Designing a minibinder for an Actinomycetes S1 motif domain-containing protein

Target, an S1 motif domain-containing protein or one domain of it: MSEYCWPEDGERLAERAREAWTATIEALPLGTSVTGEVVGRQPFGVFVRIDGVPDAVGLAEVTAMPSDASLPAVGDTLVGEVMGYADHNHQVRIRLVG

Starting minibinder, 87 residues: SRRLTYEELVERLLQTIEELAKINPEVAEEFKRKFLSMFREGKIPYEELESMVRLGPALVKSFGKTSSEEELMEIVDSVLARAFMAQ

Structure prediction before any mutation:
Amino acid sequence: MSEYCWPEDGERLAERAREAWTATIEALPLGTSVTGEVVGRQPFGVFVRIDGVPDAVGLAEVTAMPSDASLPAVGDTLVGEVMGYADHNHQVRIRLVG
Amino acid sequence: SRRLTYEELVERLLQTIEELAKINPEVAEEFKRKFLSMFREGKIPYEELESMVRLGPALVKSFGKTSSEEELMEIVDSVLARAFMAQ
């Protein structure tokens, strides 16, 4: 059974992420500890709304999770660390802290 | 260590699809067909292709654990659709 979904209002979220991209990068340097809520779940990872940076779109890929971790569910709270930026789609890459 | 070219990434992804075909040939054939269609239309940015290649081992593992072709196709469609979030 699949529990995968894209973030609600994804087109609007992507537009806001693009508009805020420079501010997001400035607010979230590499290595910054973040908390957030899972707002989308896909086989490749989870999308995260980052506390304090609501216009940002975070993505925690399965390759950036502990090897034995379950894929978080929508609505779960998580703790992570900024590990990179995807300039092409204005997403903040997050490594999950297990 | 060196950054792979776009062409090298395409070769790596096709190799992964060949591995998937050993597990489920019908789903792997659909994956290849959809990927090549998107590739010919120029729809896959370098960074998304690189992410797909990085996901290769996880895809092989998922194919090995899943018996439902419907679920496998959902996974394939999800991986290919991530580029639409970039648009």
């Amino acid at each position: 059974m699949s529990e995968y979904c894209w973030p609600e209002d994804g087109e609007r979220l992507a537009e806001r992420a693009r508009e805020a991209w420079t501010a997001t990068i400035e607010a979230l340097p590499l290595g910054t500890s973040v908390t957030g809520e899972v707002v989308g779940r896909q086989p490749f990872g989870v999308f995260v709304r980052i506390d304090g940076v609501p216009d940002a779109v975070g993505l925690a890929e399965v390759t950036a999770m502990p090897s034995d971790a379950s894929l978080p569910a929508v609505g779960d709270t998580l703790v992570g660390e900024v590990m990179g930026y995807a300039d092409h789609n204005h997403q903040v890459r997050i490594r999950l802290v297990g | 260590s060196r950054r792979l070219t776009y062409e090298e990434l395409v070769e790596r992804l096709l190799q992964t699809i060949e591995e998937l075909a050993k597990i489920n040939p019908e789903v792997a054939e659909e994956f290849k067909r959809k990927f090549l269609s998107m590739f010919r239309e120029g729809k896959i940015p370098y960074e998304e292709l690189e992410s797909m290649v990085r996901l290769g081992p996880a895809l092989v593992k998922s194919f090995g654990k899943t018996s439902s072709e419907e679920e496998l196709m959902e996974i394939v469609d999800s991986v290919l659709a991530r580029a639409f979030m970039a648009q």

The starting binder faced the target with helices 3 and 4. Helix 4 covered the target's nonpolar Trp6, Pro43 and Phe44, while helix 3 met its loop residues His88 and Asn89. Both helices approached the charged target strand residues Glu61 and Arg93.

All structures and binding outcomes here were computed, and none was measured. Each variant was ranked against the incumbent, the best design so far. Mutations always refer to the binder.

1. With p.Glu48Leu and p.Ser51Asn, predicted affinity fell sharply. On helix 3, binder Glu48 had hydrogen-bonded to target His88 and Asn89, which a leucine side chain cannot do. The variant could not be placed reliably, so the cause remained uncertain.

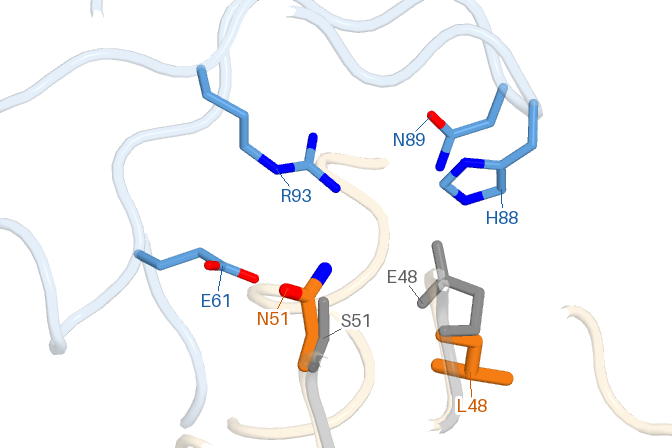
Mutations p.Glu48Leu and p.Ser51Asn on the earlier pose, with old side chains gray, new ones orange and target Glu61, His88, Asn89 and Arg93 blue. The close-ups each come from a single predicted structure, whose polar contacts are dashed; the text goes by what most predictions agree on, which may be fewer bonds.

2. The pair p.Arg82Pro and p.Ala86Gln was predicted to weaken binding. Binder Arg82 had lain against target Phe44 and formed a salt bridge with Glu61. No dependable pose emerged, but proline removes that charge and may have distorted helix 4.

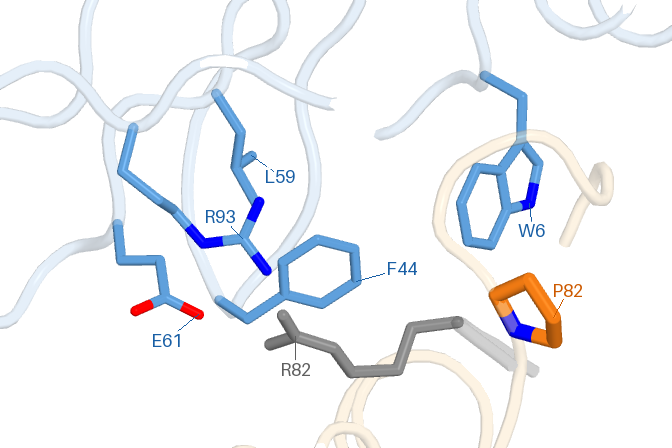
Mutation p.Arg82Pro on the earlier pose, near target Phe44, Glu61 and Arg93.

3. Combining p.Glu48Phe with p.Glu74Leu underperformed badly in silico. Phenylalanine cannot make the hydrogen bonds of binder Glu48, and binder Glu74 had only grazed target Tyr4. The modelled complex was too uncertain to explain the loss.

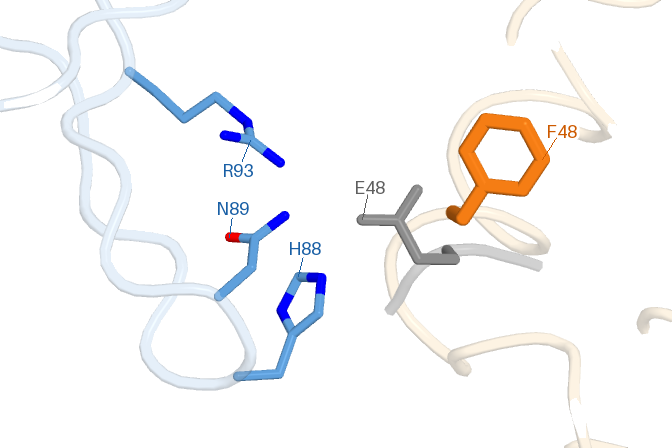
Mutation p.Glu48Phe on the earlier pose, near target His88, Asn89 and Arg93.

4. With p.Ser51Asp and p.Phe63Tyr, predicted affinity rose sharply, and this variant became the incumbent. Binder Asp51 turned a marginal contact into a salt bridge with target Arg93 and a hydrogen bond to His88. Binder Tyr63, unlike the phenylalanine, rested on target Pro43 and hydrogen-bonded to its backbone. Either new polar group on helix 3 could explain the gain.

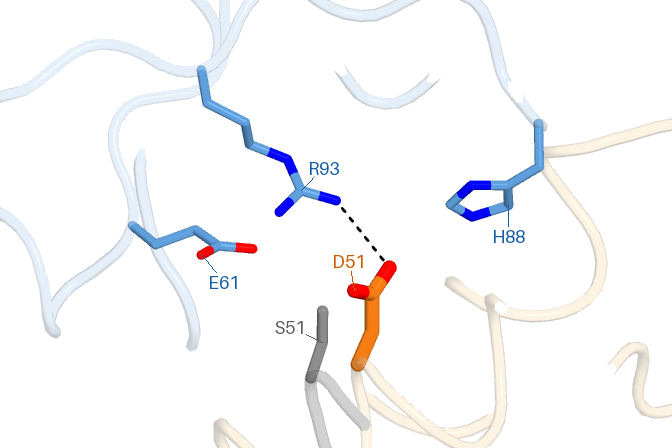
Mutation p.Ser51Asp with target Glu61, His88 and Arg93.

5. Mutations p.Leu55Asp and p.Ala86Thr were predicted to impair binding severely. Binder Leu55 had sat against target Glu61, so an aspartate there would plausibly be repelled, although no reliable pose supported this.

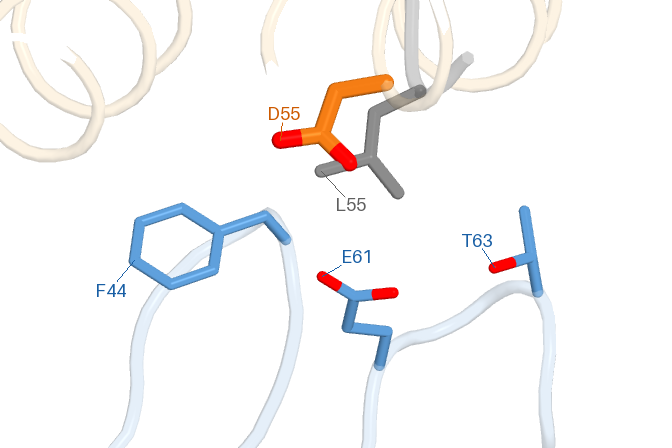
Mutation p.Leu55Asp on the earlier pose, near target Phe44, Glu61 and Thr63.

6. Together, p.Ser62Arg and p.Ala86Ser were predicted to strengthen binding greatly, and both were kept. Binder Ser62 had lacked a steady partner, whereas the longer arginine reached target Val62 and hydrogen-bonded to the backbone of Ala69. Binder Ser86 added a hydrogen bond to target Asn89, so the credit could not be divided.

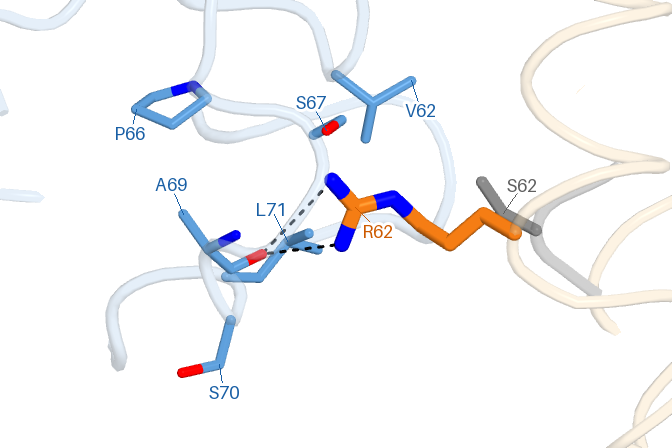
Mutation p.Ser62Arg with target Val62, Ser67 and Ala69.

7. Introducing p.Glu47Ser and p.Leu55Lys made predicted affinity fall steeply. Binder Ser47 still touched target His88. Binder Lys55 formed a salt bridge with target Glu61, but binder Arg82 lost its own, suggesting competition for one carboxylate.

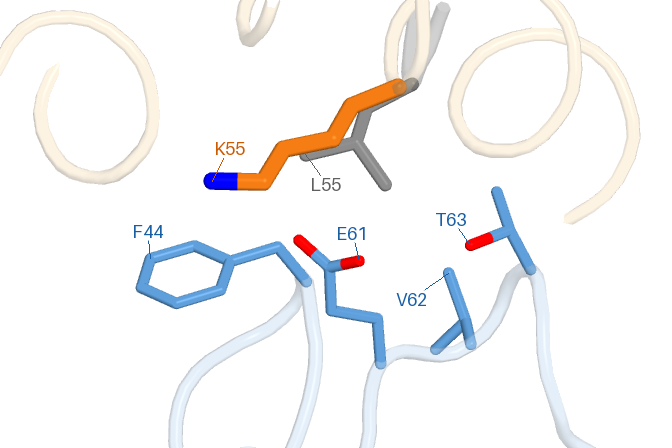
Mutation p.Leu55Lys with target Phe44, Glu61 and Thr63.

8. The variant carrying p.Arg62Gln and p.Ala81Tyr underperformed in silico. Glutamine lost the arginine's hold on target Val62 and Ala69. Binder Tyr81 stayed on target Trp6 but may have crowded out binder Met85, which left that ring.

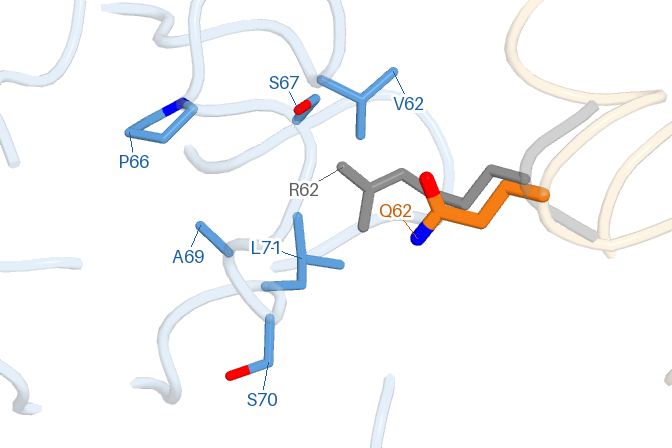
Mutation p.Arg62Gln with target Val62, Ser67 and Ala69.

9. Mutations p.Arg62Val and p.Tyr63Leu were predicted to weaken binding greatly. No trustworthy pose resulted, but neither aliphatic side chain could supply the former hydrogen bonds to the target backbone at Ala69 and Pro43.

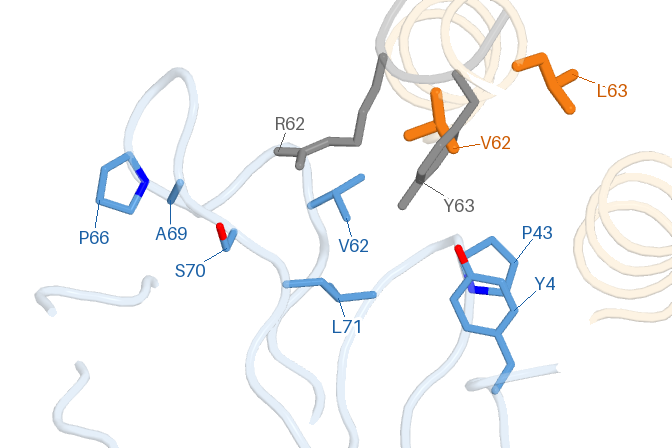
Mutations p.Arg62Val and p.Tyr63Leu with target Pro43, Val62 and Ala69.

10. With p.Arg82Pro and p.Met85Pro, predicted affinity fell. Binder residue 82 lost target Phe44 and Glu61, and residue 85 moved from target Trp6 to Gly10 and Glu11. Binder Glu48 also lost its contacts. Two prolines probably disturbed helix 4.

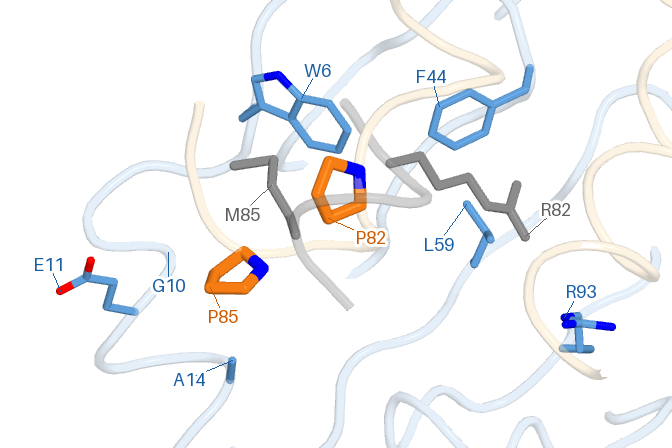
Mutations p.Arg82Pro and p.Met85Pro with target Trp6, Gly10, Glu11 and Phe44.

11. The pair p.Leu55Tyr and p.Ile75Val left predicted affinity essentially unchanged, and the incumbent stayed. Binder Tyr55 traded contact with target Thr63 for Phe44 and hydrogen-bonded to Glu61, while binder Val75 still covered target Pro43. A large, uncharged residue thus seemed acceptable at position 55.

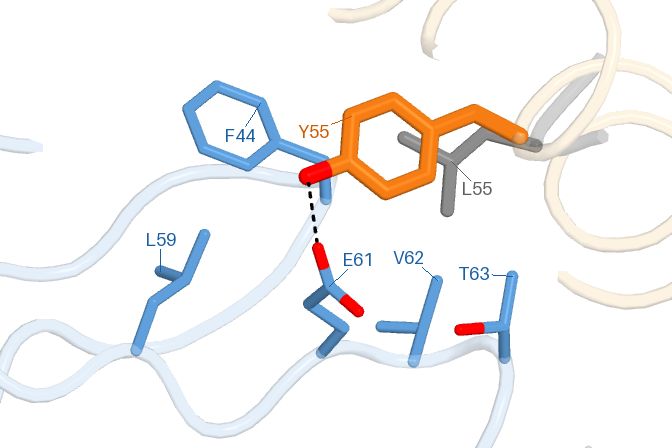
Mutation p.Leu55Tyr with target Phe44, Glu61 and Thr63.

12. Combining p.Leu59Phe with p.Arg82His was predicted to impair binding severely. Binder Phe59 made fuller contact with target Pro43, Phe44 and Val62. Binder His82 kept target Phe44 but lost the salt bridge to Glu61, which may have outweighed the added packing.

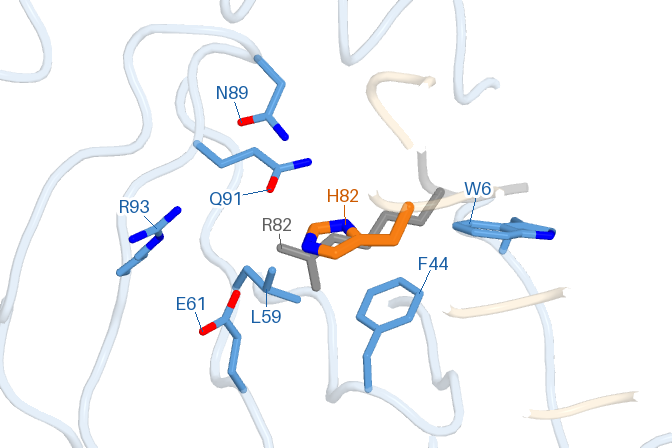
Mutation p.Arg82His with target Phe44, Glu61 and Arg93.

13. Mutations p.Glu7Ser and p.Ser67Ala made little difference in silico and were not retained. These binder positions, in helix 1 and a loop respectively, had no lasting contact with the target before or after.

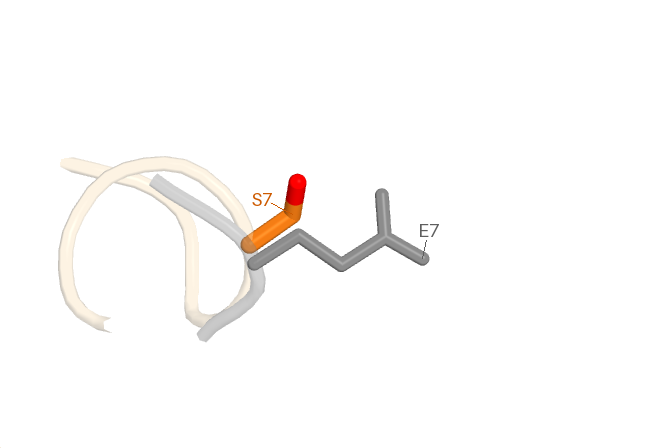
Mutation p.Glu7Ser, with no target residue near enough to draw.

14. With p.Tyr63Trp and p.Ile75Val, predicted affinity held about level, leaving the incumbent in place. Tryptophan, also an aromatic hydrogen-bond donor, preserved both interactions with target Pro43 and additionally touched Leu71. Binder Val75 again stayed on target Pro43.

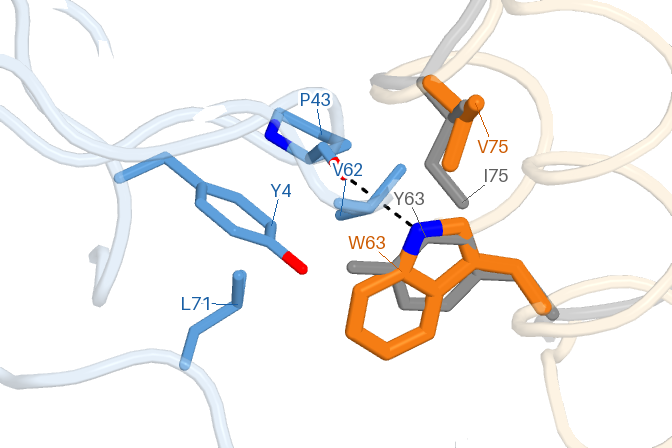
Mutations p.Tyr63Trp and p.Ile75Val with target Tyr4, Pro43 and Leu71.

15. The variant with p.Glu47Gln and p.Arg82Glu underperformed heavily in silico. Both positions disengaged and the binder shifted on the target. Reversing the charge at 82 plausibly turned attraction to target Glu61 into repulsion.

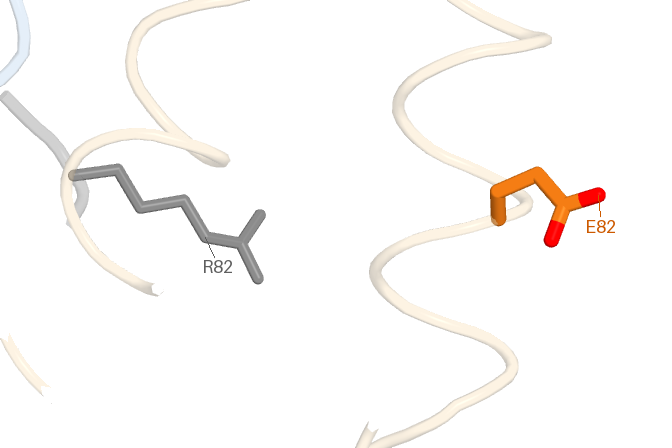
Mutation p.Arg82Glu, with the old binder laid onto the new pose and no target residue near enough to draw.

16. Mutations p.Tyr63Met and p.Ile75Trp were predicted to weaken binding. Methionine lost the packing and backbone hydrogen bond at target Pro43. Binder Trp75 gained both kinds of contact with target Tyr4, apparently without compensating.

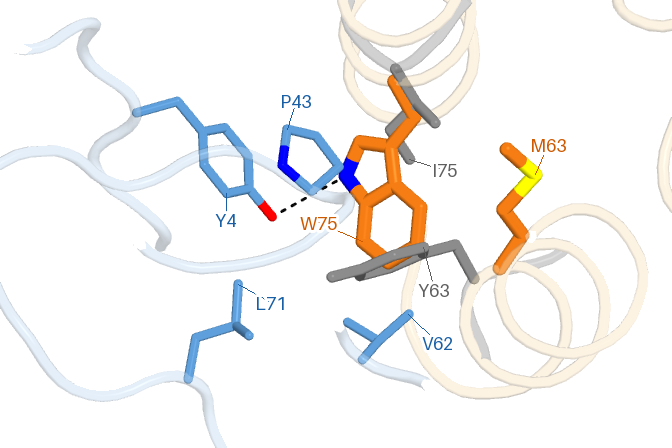
Mutations p.Ile75Trp and p.Tyr63Met with target Tyr4 and Pro43.

17. After p.Glu48Thr and p.Ser78Trp, predicted affinity fell sharply. Binder Thr48 no longer engaged target His88 or Asn89. Binder Trp78 spread across target Tyr4, Cys5, Trp6, Gln42 and Pro43 but lacked the serine's hydrogen bond to Gln42, and may have been too bulky.

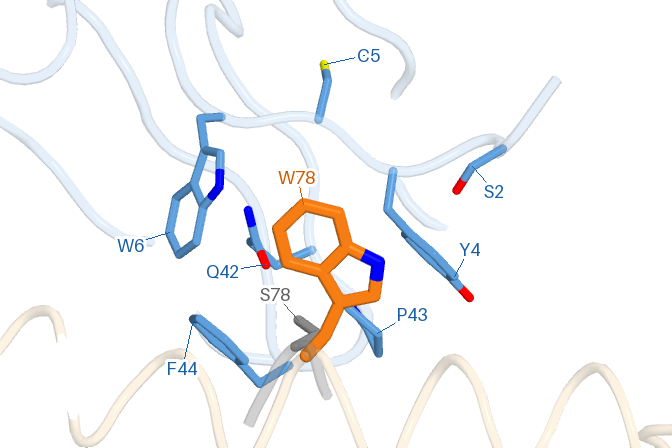
Mutation p.Ser78Trp with target Tyr4, Trp6, Gln42 and Pro43.

18. The pair p.Phe39Val and p.Glu48Gly outperformed the incumbent in silico and was carried forward. Binder position 39, in helix 2, had no steady target contact either way, and glycine gave up the hydrogen bonds to target His88 and Asn89. The contacts did not explain the gain. Those bonds were evidently dispensable here, so their loss alone was a poor explanation for trials 1, 3 and 17.

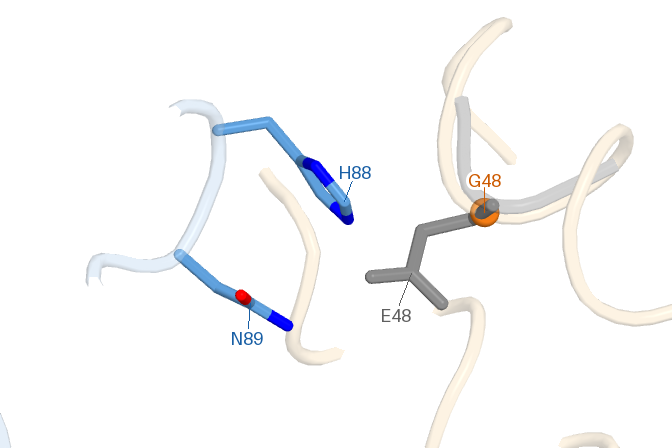
Mutation p.Glu48Gly with target His88 and Asn89.

19. Together, p.Leu55Lys and p.Arg62Leu were predicted to impair binding greatly. As in trial 7, binder Lys55 paired with target Glu61 while binder Arg82 lost that bridge. Binder Leu62 kept target Val62 but not the Ala69 hydrogen bond, and binder Asp51 lost its bridge to target Arg93.

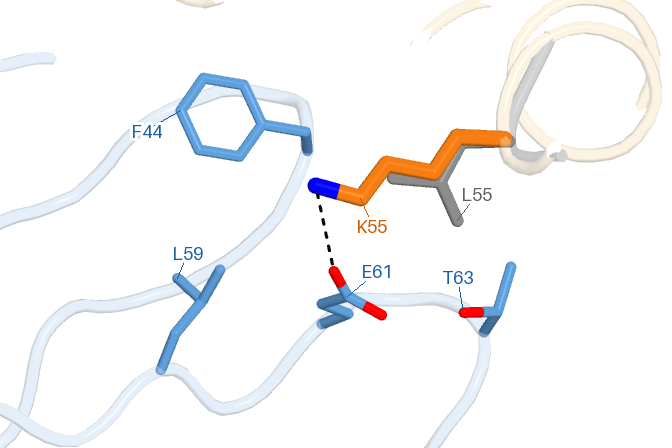
Mutation p.Leu55Lys with target Phe44, Leu59, Glu61 and Thr63.

The best design was that of trial 18, which far outperformed the start in silico. It carried p.Phe39Val, p.Glu48Gly, p.Ser51Asp, p.Ser62Arg, p.Phe63Tyr and p.Ala86Ser.

Its sequence: SRRLTYEELVERLLQTIEELAKINPEVAEEFKRKFLSMVREGKIPYEGLEDMVRLGPALVKRYGKTSSEEELMEIVDSVLARAFMSQ

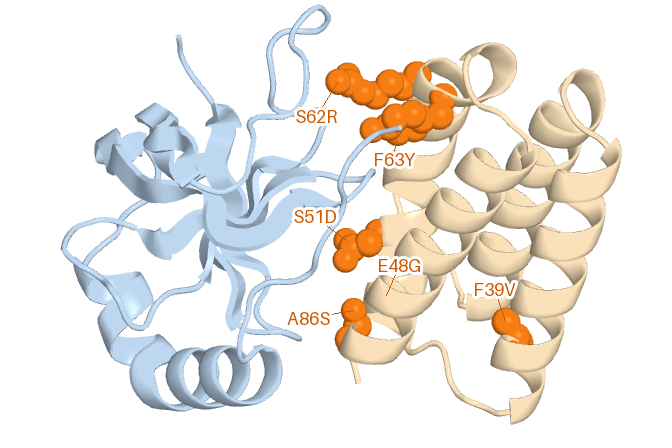
The final complex, with the target pale blue, the binder pale orange and side chains differing from the start as orange spheres.

Because mutations came in pairs, the preferences of single positions remained inferences. At the target's strands, the predictions favored complementary charges: binder Asp51 opposite target Arg93, and binder Arg54 and Arg82 opposite target Glu61. At its loops, they favored side chains that both pack and donate a hydrogen bond to the backbone, namely arginine at binder position 62 and tyrosine or tryptophan at 63. Binder Ala81 and Met85 covered target Trp6, isoleucine or valine at binder position 75 covered target Pro43, and the small binder Ser78 bonded to target Gln42.

Elsewhere on the binder, the predictions favored an uncharged leucine or tyrosine at 55, and glycine at 48 together with valine at 39. They argued against either charge at 55, replacing Arg82, prolines in helix 4, and losing the backbone hydrogen bonds made from 62 and 63. Variants with leucine, phenylalanine or threonine at 48 also fared poorly, as did those adding aromatic bulk at 59, 75, 78 or 81, though their partner mutations may have been responsible.